# Side-chain swaps in an antibody against a Pseudomonadota monooxygenase

Target, antibiotic biosynthesis monooxygenase: MAIKFIVAVITAESGHADVVQKTLEAAVPVVRQEPGCLQYELHHDQSKPGRFVMVEQWQDAEALKLHSEAPAFRQLSGVLNGRASLDILDLAKIV

Starting antibody Fv, with heavy (HC) and light (LC) chains each numbered sequentially: VH: EVQLQQSGGELAKPGASVKMSCKSSGYSFQFPMMHWAKQAAGAGLEWIGYIALIYLVLAYNAAFKGKATLAADKSSSTAYMAAAALTSEDSAVYYCARQDGDALEYWGQGTTLTVSS VL: DVLMTQAPLTLPVSLGDQASISCRSSQALVDSNGDTLLEWYLQKPGQSPALLIYKVSNRFSGVPDRFSGSGSGTDFTLKISRVEAEDLGVYYCFQNLQTPKTFGGGTKLEIK

Computed backbone of the complex, before any changes:
């Protein structure tokens, strides 16, 4: 069982930055309580308005599966579809 | 508008394999999971599994483990279901259904699989 | 596995009648947020299933207000206040809490 290292880059579409940010902010405290969530930290790209980064660590792939079904993620996905693009980096730690 | 376009109907012989597709259109790829369901003629709906495209996470109904294999290609916004070692009991309409939030909000038109007896 | 039991199997109605469809789960469907993950789908003749109700009582976008869902614990009900011809088909309840996700056996709404 290997820790899952995730970086999610969320880019709000024109006119949606505020609702995207508020939705991501609301998810953070709930996601941090989910089984196997080791890190869930929201960042804003200072050079690009409306681009956000979630830095994530999950205990294993099962924790990530449970997250995908969790209420916070369902709400997040429902709001973000049509309002943001997403680029997921599934990382292997080198050092 | 989100639309799901499934591949065309299949006629197969016992013991063969098939692979069907479900292409998502309308928006850029963002949905959390694609579900698959089976409906045999005159029967109800049976849940097969899902693939979460955003994380490539899989879940299966144990009744379909070894029978069905789910996959996805993010670059084409396409989900796939393959079925192996076909028998007449696999003859059914197969649906894909996309869950963007709380429920299965969008459904494909179905792919009919007929396995000859 | 969570067993979903629907009643009746066939529900003959006249247009304009109220219709009531029952769904019972073998266990509670409550997630960690306190939401109950019970959904209703309509499959009209020759069509794919379509979402009607999610989280027991929330109508999906575009669903007429003559459809209402209710229930708690393990007992759930879908009501149609005045049946119209476009409401005919098979209704499925669905639990979306536990793997495997499970459908009820269906209730066919048909004209007398």
């Amino acid at each position: 069982m290997a820790i899952k290292f995730i970086v999610a880059v969320i880019t709000a579409e024109s006119g949606h930055a505020d609702v995207v940010q508020k939705t991501l902010e609301a998810a953070v405290p709930v996601v941090r309580q989910e089984p196997g969530c080791l890190q869930y930290e929201l960042h804003h790209d200072q050079s690009k308005p409306g681009r956000f980064v979630m830095v994530e660590q999950w205990q294993d792939a099962e924790a990530l599966k449970l997250h995908s079904e969790a209420p916070a993620f369902r709400q997040l996905s429902g709001v973000l579809n049509g309002r943001a693009s997403l680029d997921i980096l599934d990382l292997a730690k080198i050092v | 508008e989100v639309q799901l376009q499934q591949s065309g109907g299949e006629l197969a012989k016992p013991g063969a394999s098939v692979k069907m597709s479900c292409k998502s259109s309308g928006y850029s790829f963002q949905f959390p999971m694609m579900h698959w369901a089976k409906q045999a003629a005159g029967a109800g709906l049976e849940w097969i599994g899902y693939i979460a495209l955003i994380y490539l996470v899989l879940a299966y109904n144990a009744a379909f483990k070894g029978k069905a294999t789910l996959a996805a290609d993010k670059s084409s916004s396409t989900a796939y279901m393959a079925a192996a070692a076909l028998t007449s009991e696999d003859s059914a309409v197969y649906y894909c259904a996309r869950q963007d939030g709380d429920a299965l909000e969008y459904w494909g038109q179905g792919t009919t699989l007929t396995v000859s007896s | 596995d969570v067993l979903m039991t629907q009643a009746p199997l066939t529900l003959p109605v006249s247009l304009g009648d109220q219709a009531s469809i029952s769904c019972r789960s073998s266990q509670a469907l409550v997630d960690s947020n306190g939401d109950t993950l019970l959904e209703w789908y309509l499959q009209k003749p020759g069509q794919s299933p379509a979402l009607l109700i999610y989280k027991v009582s929330n109508r999906f976008s575009g669903v007429p207000d003559r459809f209402s869902g209710s229930g708690s614990g393990t007992d759930f009900t879908l009501k149609i206040s005045r049946v119209e011809a476009e409401d005919l088909g098979v209704y499925y309840c669905f639990q979306n809490l536990q793997t495997p996700k499970t459908f009820g056996g269906g209730t066919k709404l048909e004209i007398k």

Every structure and binding outcome here is predicted by a model, not measured.

## Design 1: HC M33S + G101F

Q: HC Met33 rests on target Ser68 and Glu69, while HC Gly101 grazes target Arg74 and Gly78. What happens with serine and phenylalanine in their places?

A: The modelled interface deteriorates sharply, leaving the starting antibody as the incumbent. No reliable pose emerges, so lost packing and crowding by the ring are only guesses.

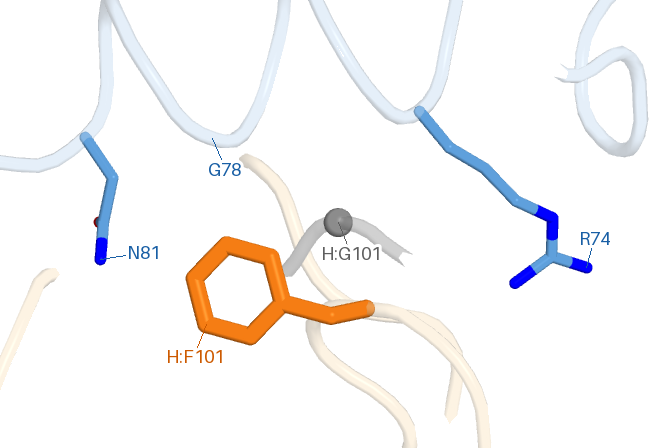
HC G101F near target Arg74, Gly78 and Asn81, with the old side chain gray, the new one orange and target residues blue. The close-ups each come from a single predicted structure, whose polar contacts are dashed; the text goes by what most predictions agree on, which may be fewer bonds.

## Design 2: HC Y55S + D102N

Q: HC Tyr55 lies against target Ile6, Leu64, His67 and Phe73, and HC Asp102 forms a salt bridge with target Arg74. How do serine and asparagine compare?

A: This design ranks far worse, and the incumbent stays. The model cannot place it with confidence. Removing a ring from a largely nonpolar pocket, neutralizing the charge, or both could be responsible.

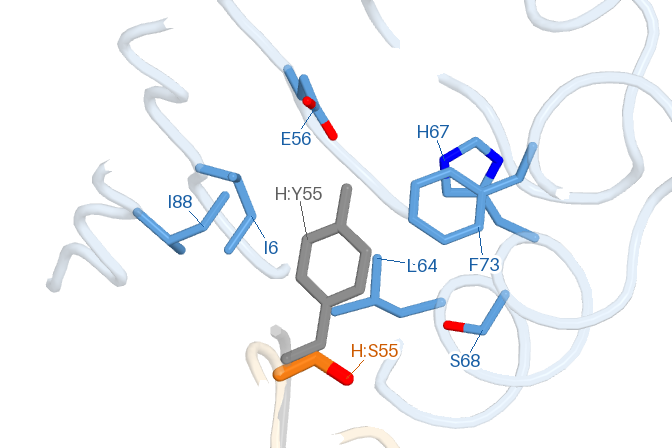
HC Y55S laid onto the earlier pose, among target Ile6, Leu64, His67 and Phe73.

## Design 3: HC P32M + LC N33A

Q: HC Pro32 only brushes target Asn81, and LC Asn33 sits on target Pro71. What do methionine and alanine bring?

A: The pair is predicted to improve binding and becomes the incumbent. LC Ala33 still meets Pro71, while HC Met32 makes no lasting contact. Nearby, HC Tyr27 and Phe29 engage Asn81 and HC Phe31 reaches target Phe73, although the HC Asp102 salt bridge disappears. Removing proline may let the loop resettle.

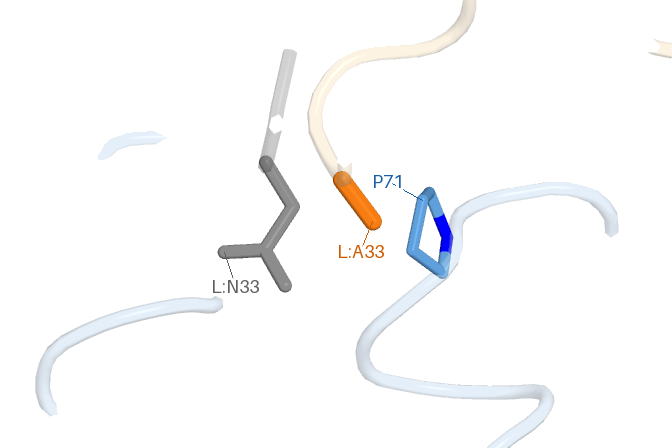
LC N33A beside target Pro71.

## Design 4: HC F31H + Y55M

Q: HC Phe31 covers target Phe73, Ser77, Leu80 and Leu86; HC Tyr55 now touches target Ser68, Phe73 and Ile88. How do histidine and methionine fare?

A: The design is expected to be a much weaker binder, so Design 3 stands. It has no dependable pose. Polar histidine and flexible methionine may fit these oily surfaces poorly.

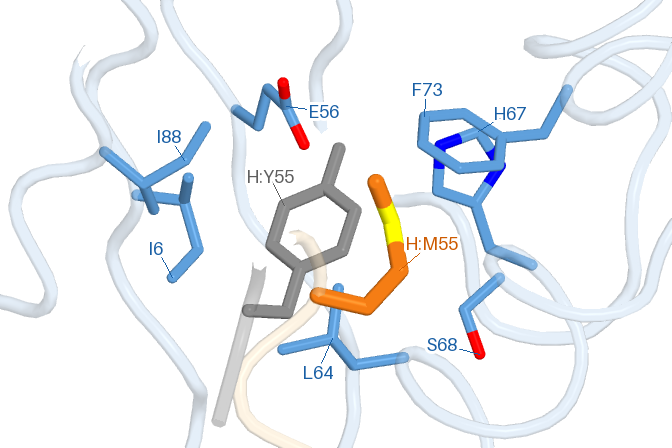
HC Y55M laid onto the earlier pose, near target Ser68, Phe73 and Ile88.

## Design 5: HC F29N + Y55V + V57Y

Q: HC Phe29 touches target Asn81, HC Tyr55 contacts target Ser68, Phe73 and Ile88, and HC Val57 leans on target Leu64 and Lys65. What follows from asparagine, valine and tyrosine, respectively?

A: The trio ranks far worse and is dropped. With the pose uncertain, contacts cannot explain this, though a tyrosine two positions along may be unable to replace HC Tyr55.

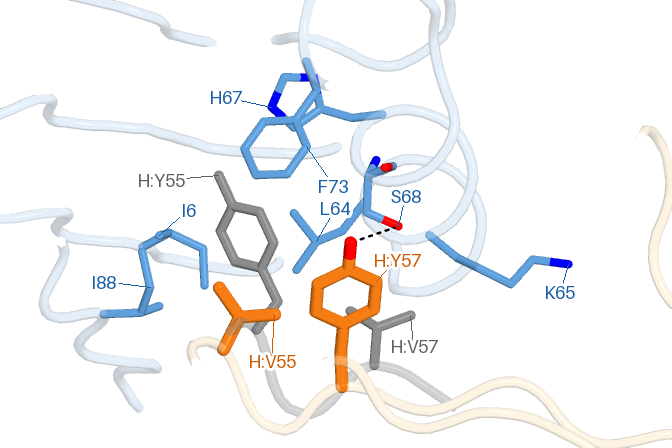
HC Y55V + V57Y near target Leu64, Lys65, Phe73 and Ile88.

## Design 6: HC A52N + I54F

Q: HC Ala52 has no steady partner, and HC Ile54 touches target Leu86. What is the effect of enlarging both?

A: The modelled interface improves, giving a new incumbent. HC Asn52 meets target Ser68, and HC Phe54 spans target Phe73, Leu86 and Ile88. HC Ser28 takes over at target Asn81 from HC Tyr27 and Phe29. The ring plausibly covers this hydrophobic patch better, but neither swap is tested alone.

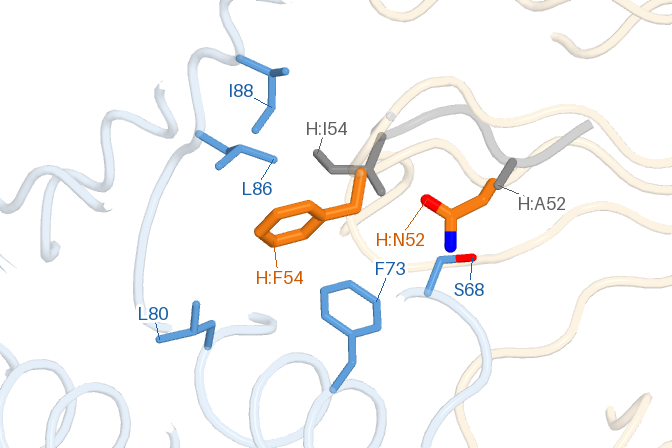
HC A52N + I54F with target Ser68, Phe73, Leu86 and Ile88.

## Design 7: HC F31I + Y55F + V57L

Q: HC Phe31 now contacts target Leu80, Asn81 and Ala84. HC Tyr55 hydrogen-bonds to target Glu56 and His67, and HC Val57 touches target Leu64 and Lys65. How do three nonpolar replacements perform?

A: They are predicted to impair binding severely; Design 6 remains the incumbent. All three still pack against the target, but HC Phe55 lacks the hydroxyl for those hydrogen bonds, a likely cost. HC Ser28 also lets go of Asn81.

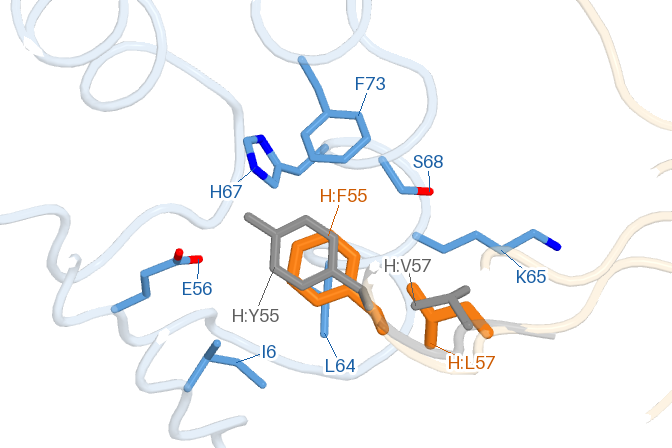
HC Y55F + V57L near target Glu56, Leu64, Lys65 and His67.

## Design 8: HC F31L + V57I

Q: HC Phe31 lies on target Leu80, Asn81 and Ala84, with a backbone hydrogen bond to target Ser77. HC Val57 meets target Leu64 and Lys65. What do leucine and isoleucine change?

A: The design ranks worse, and the incumbent holds. HC Ile57 keeps the same partners, whereas HC Leu31 trades Ala84 for target Leu86 and moves its backbone bond to Asn81. A flat ring may fit better here. The setback is smaller than in Design 7, consistent with HC Tyr55 being retained.

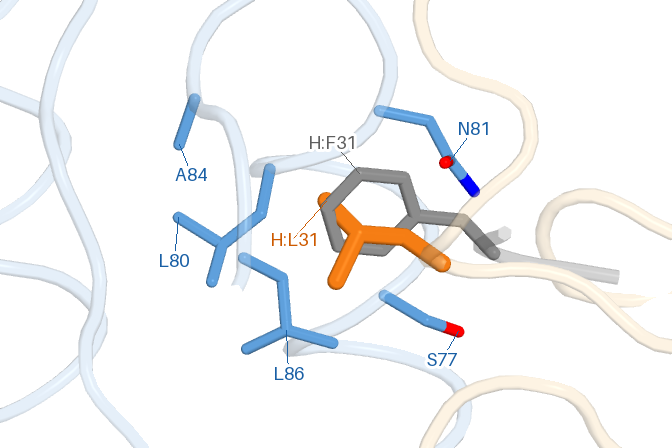
HC F31L among target Ser77, Leu80, Asn81, Ala84 and Leu86.

## Design 9: HC S28N + M33W + LC S32Y

Q: HC Ser28 hydrogen-bonds to target Asn81 and Gly82, HC Met33 has no stable contact, and LC Ser32 skims target Pro71. What comes of asparagine, tryptophan and tyrosine?

A: This design is expected to be a stronger binder and takes over as incumbent. HC Asn28 keeps the bond to Asn81 only. HC Trp33 packs against target Phe73 and Arg74 and hydrogen-bonds to the target's Ser68 backbone. LC Tyr32 covers target Val30, Glu34, Ala70 and Pro71, bonding to Glu34 and the Ala72 backbone. Both rings add packing and polar anchors at underused positions, which probably explains the gain, though their shares are unknown.

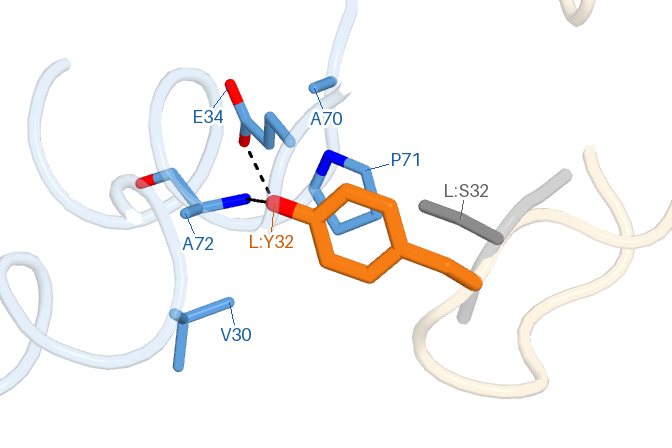
LC S32Y with target Val30, Glu34, Ala70, Pro71 and Ala72.

## Design 10: HC Y55F + LC L37Q

Q: HC Tyr55 occupies its pocket, bonded to target Glu56 and His67, while LC Leu37 rests against target Arg74. What results from phenylalanine and glutamine?

A: The modelled interface deteriorates greatly, so Design 9 stays. LC Gln37 hydrogen-bonds to Arg74, but HC Phe55 loses both polar links, and LC Lys101 comes close to the like-charged Arg74. As in Design 7, the missing hydroxyl is a prime suspect.

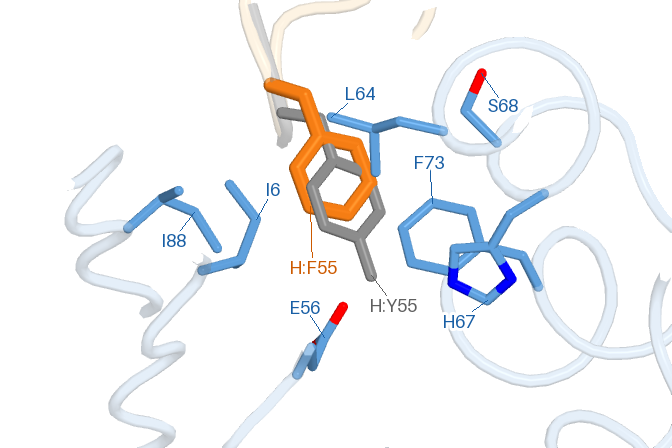
HC Y55F among target Glu56, Leu64, His67 and Phe73.

## Design 11: HC N52D + LC L97W

Q: HC Asn52 now just grazes target Ser68 and Phe73, and LC Leu97 brushes target Glu69. How do aspartate and tryptophan do at these margins?

A: They rank far worse and are not kept. Both still make only glancing contact, while HC Gln30, Phe54 and Asp100 each lose an interaction. The contacts give no clear cause; a new negative charge near acidic Glu69 is one possibility.

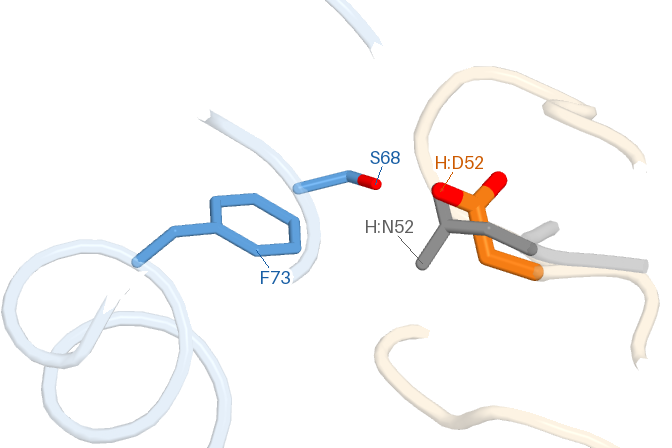
HC N52D near target Ser68 and Phe73.

## Design 12: HC F31R + G101L + D102V

Q: HC Phe31 spreads over target Leu80, Asn81 and Ala84 through Leu86. HC Gly101 skims target Arg74, which forms a salt bridge with HC Asp102 again. What about arginine, leucine and valine?

A: Together they are predicted to impair binding heavily, and the incumbent is unchanged. All three hardly reach the target. Putting a charge by a largely nonpolar patch and removing the salt bridge probably both hurt.

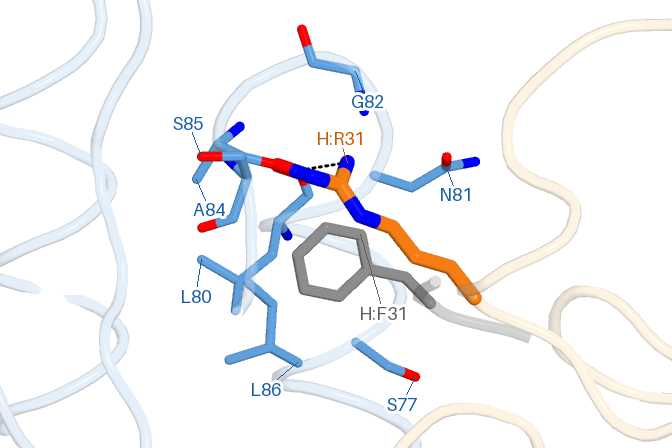
HC F31R near target Leu80, Asn81, Ala84 and Leu86.

## Design 13: HC F54W + LC L37F

Q: HC Phe54 contacts target Ala8, Phe73, Leu86 and Ile88, and LC Leu37 touches target Arg74. What does extra bulk do?

A: The design is expected to be a weaker binder than the incumbent, which remains. LC Phe37 stays on Arg74, while HC Trp54 leaves Ala8 and gains target Leu76 and Ser77. HC Trp33 and Asp100 lose hydrogen bonds, suggesting that the larger rings displace their surroundings.

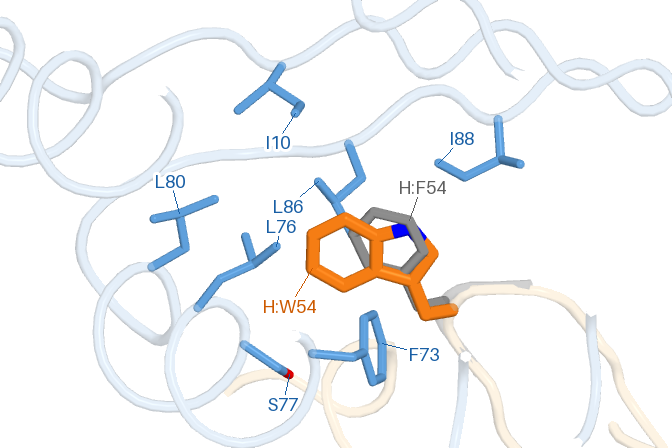
HC F54W among target Phe73, Leu76, Ser77, Leu86 and Ile88.

## Design 14: HC F54V + LC Y32E

Q: HC Phe54 fills the patch from target Ala8 to Phe73, and LC Tyr32 packs around target Pro71 while bonding to Glu34 and Ala72. How do valine and glutamate compare?

A: This pair ranks far worse and is set aside. HC Val54 falls short of Ala8, LC Glu32 retains only Pro71, and the HC Asp102 salt bridge breaks. Reduced packing and repulsion from Glu34 are plausible causes.

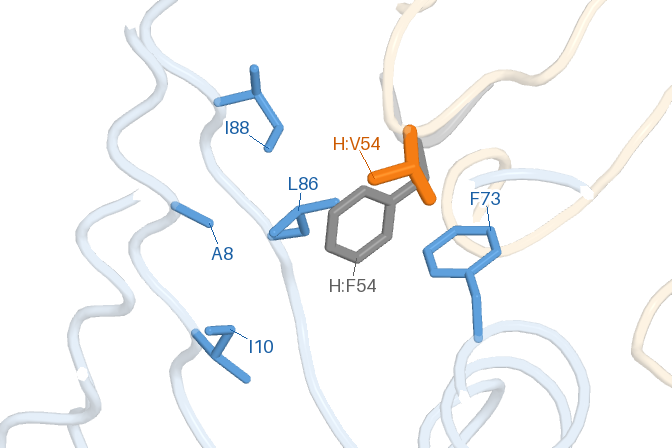
HC F54V near target Ala8, Phe73, Leu86 and Ile88.

## Design 15: HC N52P + F54I

Q: HC Asn52 lightly touches target Ser68 and Phe73, and HC Phe54 lies on target Ala8, Phe73, Leu86 and Ile88. What happens with proline and the original isoleucine?

A: The modelled interface deteriorates steeply, and the incumbent stands. HC Pro52 packs against Ser68, but HC Ile54 misses Ala8. The smaller side chain may underfill the patch, and proline may constrain the loop.

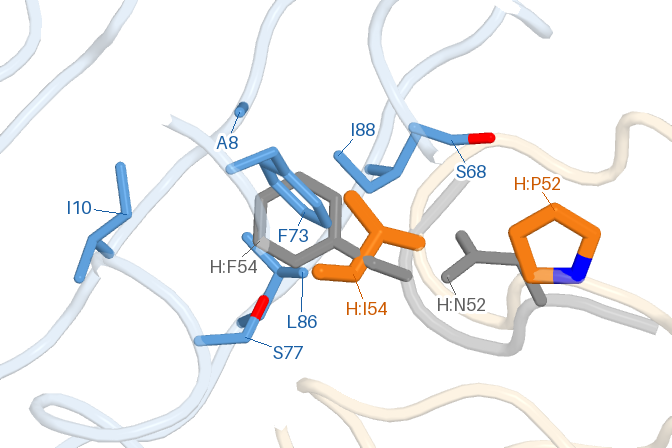
HC N52P + F54I with target Ala8, Ser68, Phe73, Leu86 and Ile88.

## What this target wants

Design 9 is the best overall, ranking far better than the start with a confidently predicted interface. It carries HC S28N + P32M + M33W + A52N + I54F and LC S32Y + N33A.

Its sequence: VH: EVQLQQSGGELAKPGASVKMSCKSSGYNFQFMWMHWAKQAAGAGLEWIGYINLFYLVLAYNAAFKGKATLAADKSSSTAYMAAAALTSEDSAVYYCARQDGDALEYWGQGTTLTVSS VL: DVLMTQAPLTLPVSLGDQASISCRSSQALVDYAGDTLLEWYLQKPGQSPALLIYKVSNRFSGVPDRFSGSGSGTDFTLKISRVEAEDLGVYYCFQNLQTPKTFGGGTKLEIK

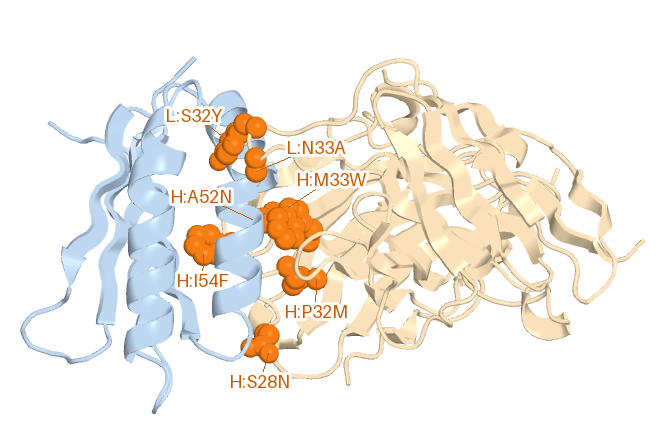
The whole final complex, with the target pale blue, the binder pale orange and side chains that differ from the start as orange spheres.

The predictions favor aromatic side chains at five positions, although swaps always come in groups, so individual roles are inferred. HC Tyr55 supplies a ring for the target's Ile6, Leu64 and Phe73 pocket and a hydroxyl for Glu56 and His67. HC Phe31 and Phe54 cover the nonpolar surface around target Leu86. HC Trp33 and LC Tyr32 combine packing with hydrogen bonds along the target stretch from Ser68 to Arg74.

Around these, the predictions favor complementary polar partners: HC Asp102 and LC Asp31 for target Arg74, LC Lys101 and HC Tyr50 for target Glu69, and HC Asn28 and Asp100 for target Asn81.

They disfavor replacing HC Tyr55, even with phenylalanine, or straying from phenylalanine at HC 31 and 54. Designs that neutralize HC Asp102 or put acidic residues at HC 52 or LC 32 also rank far worse.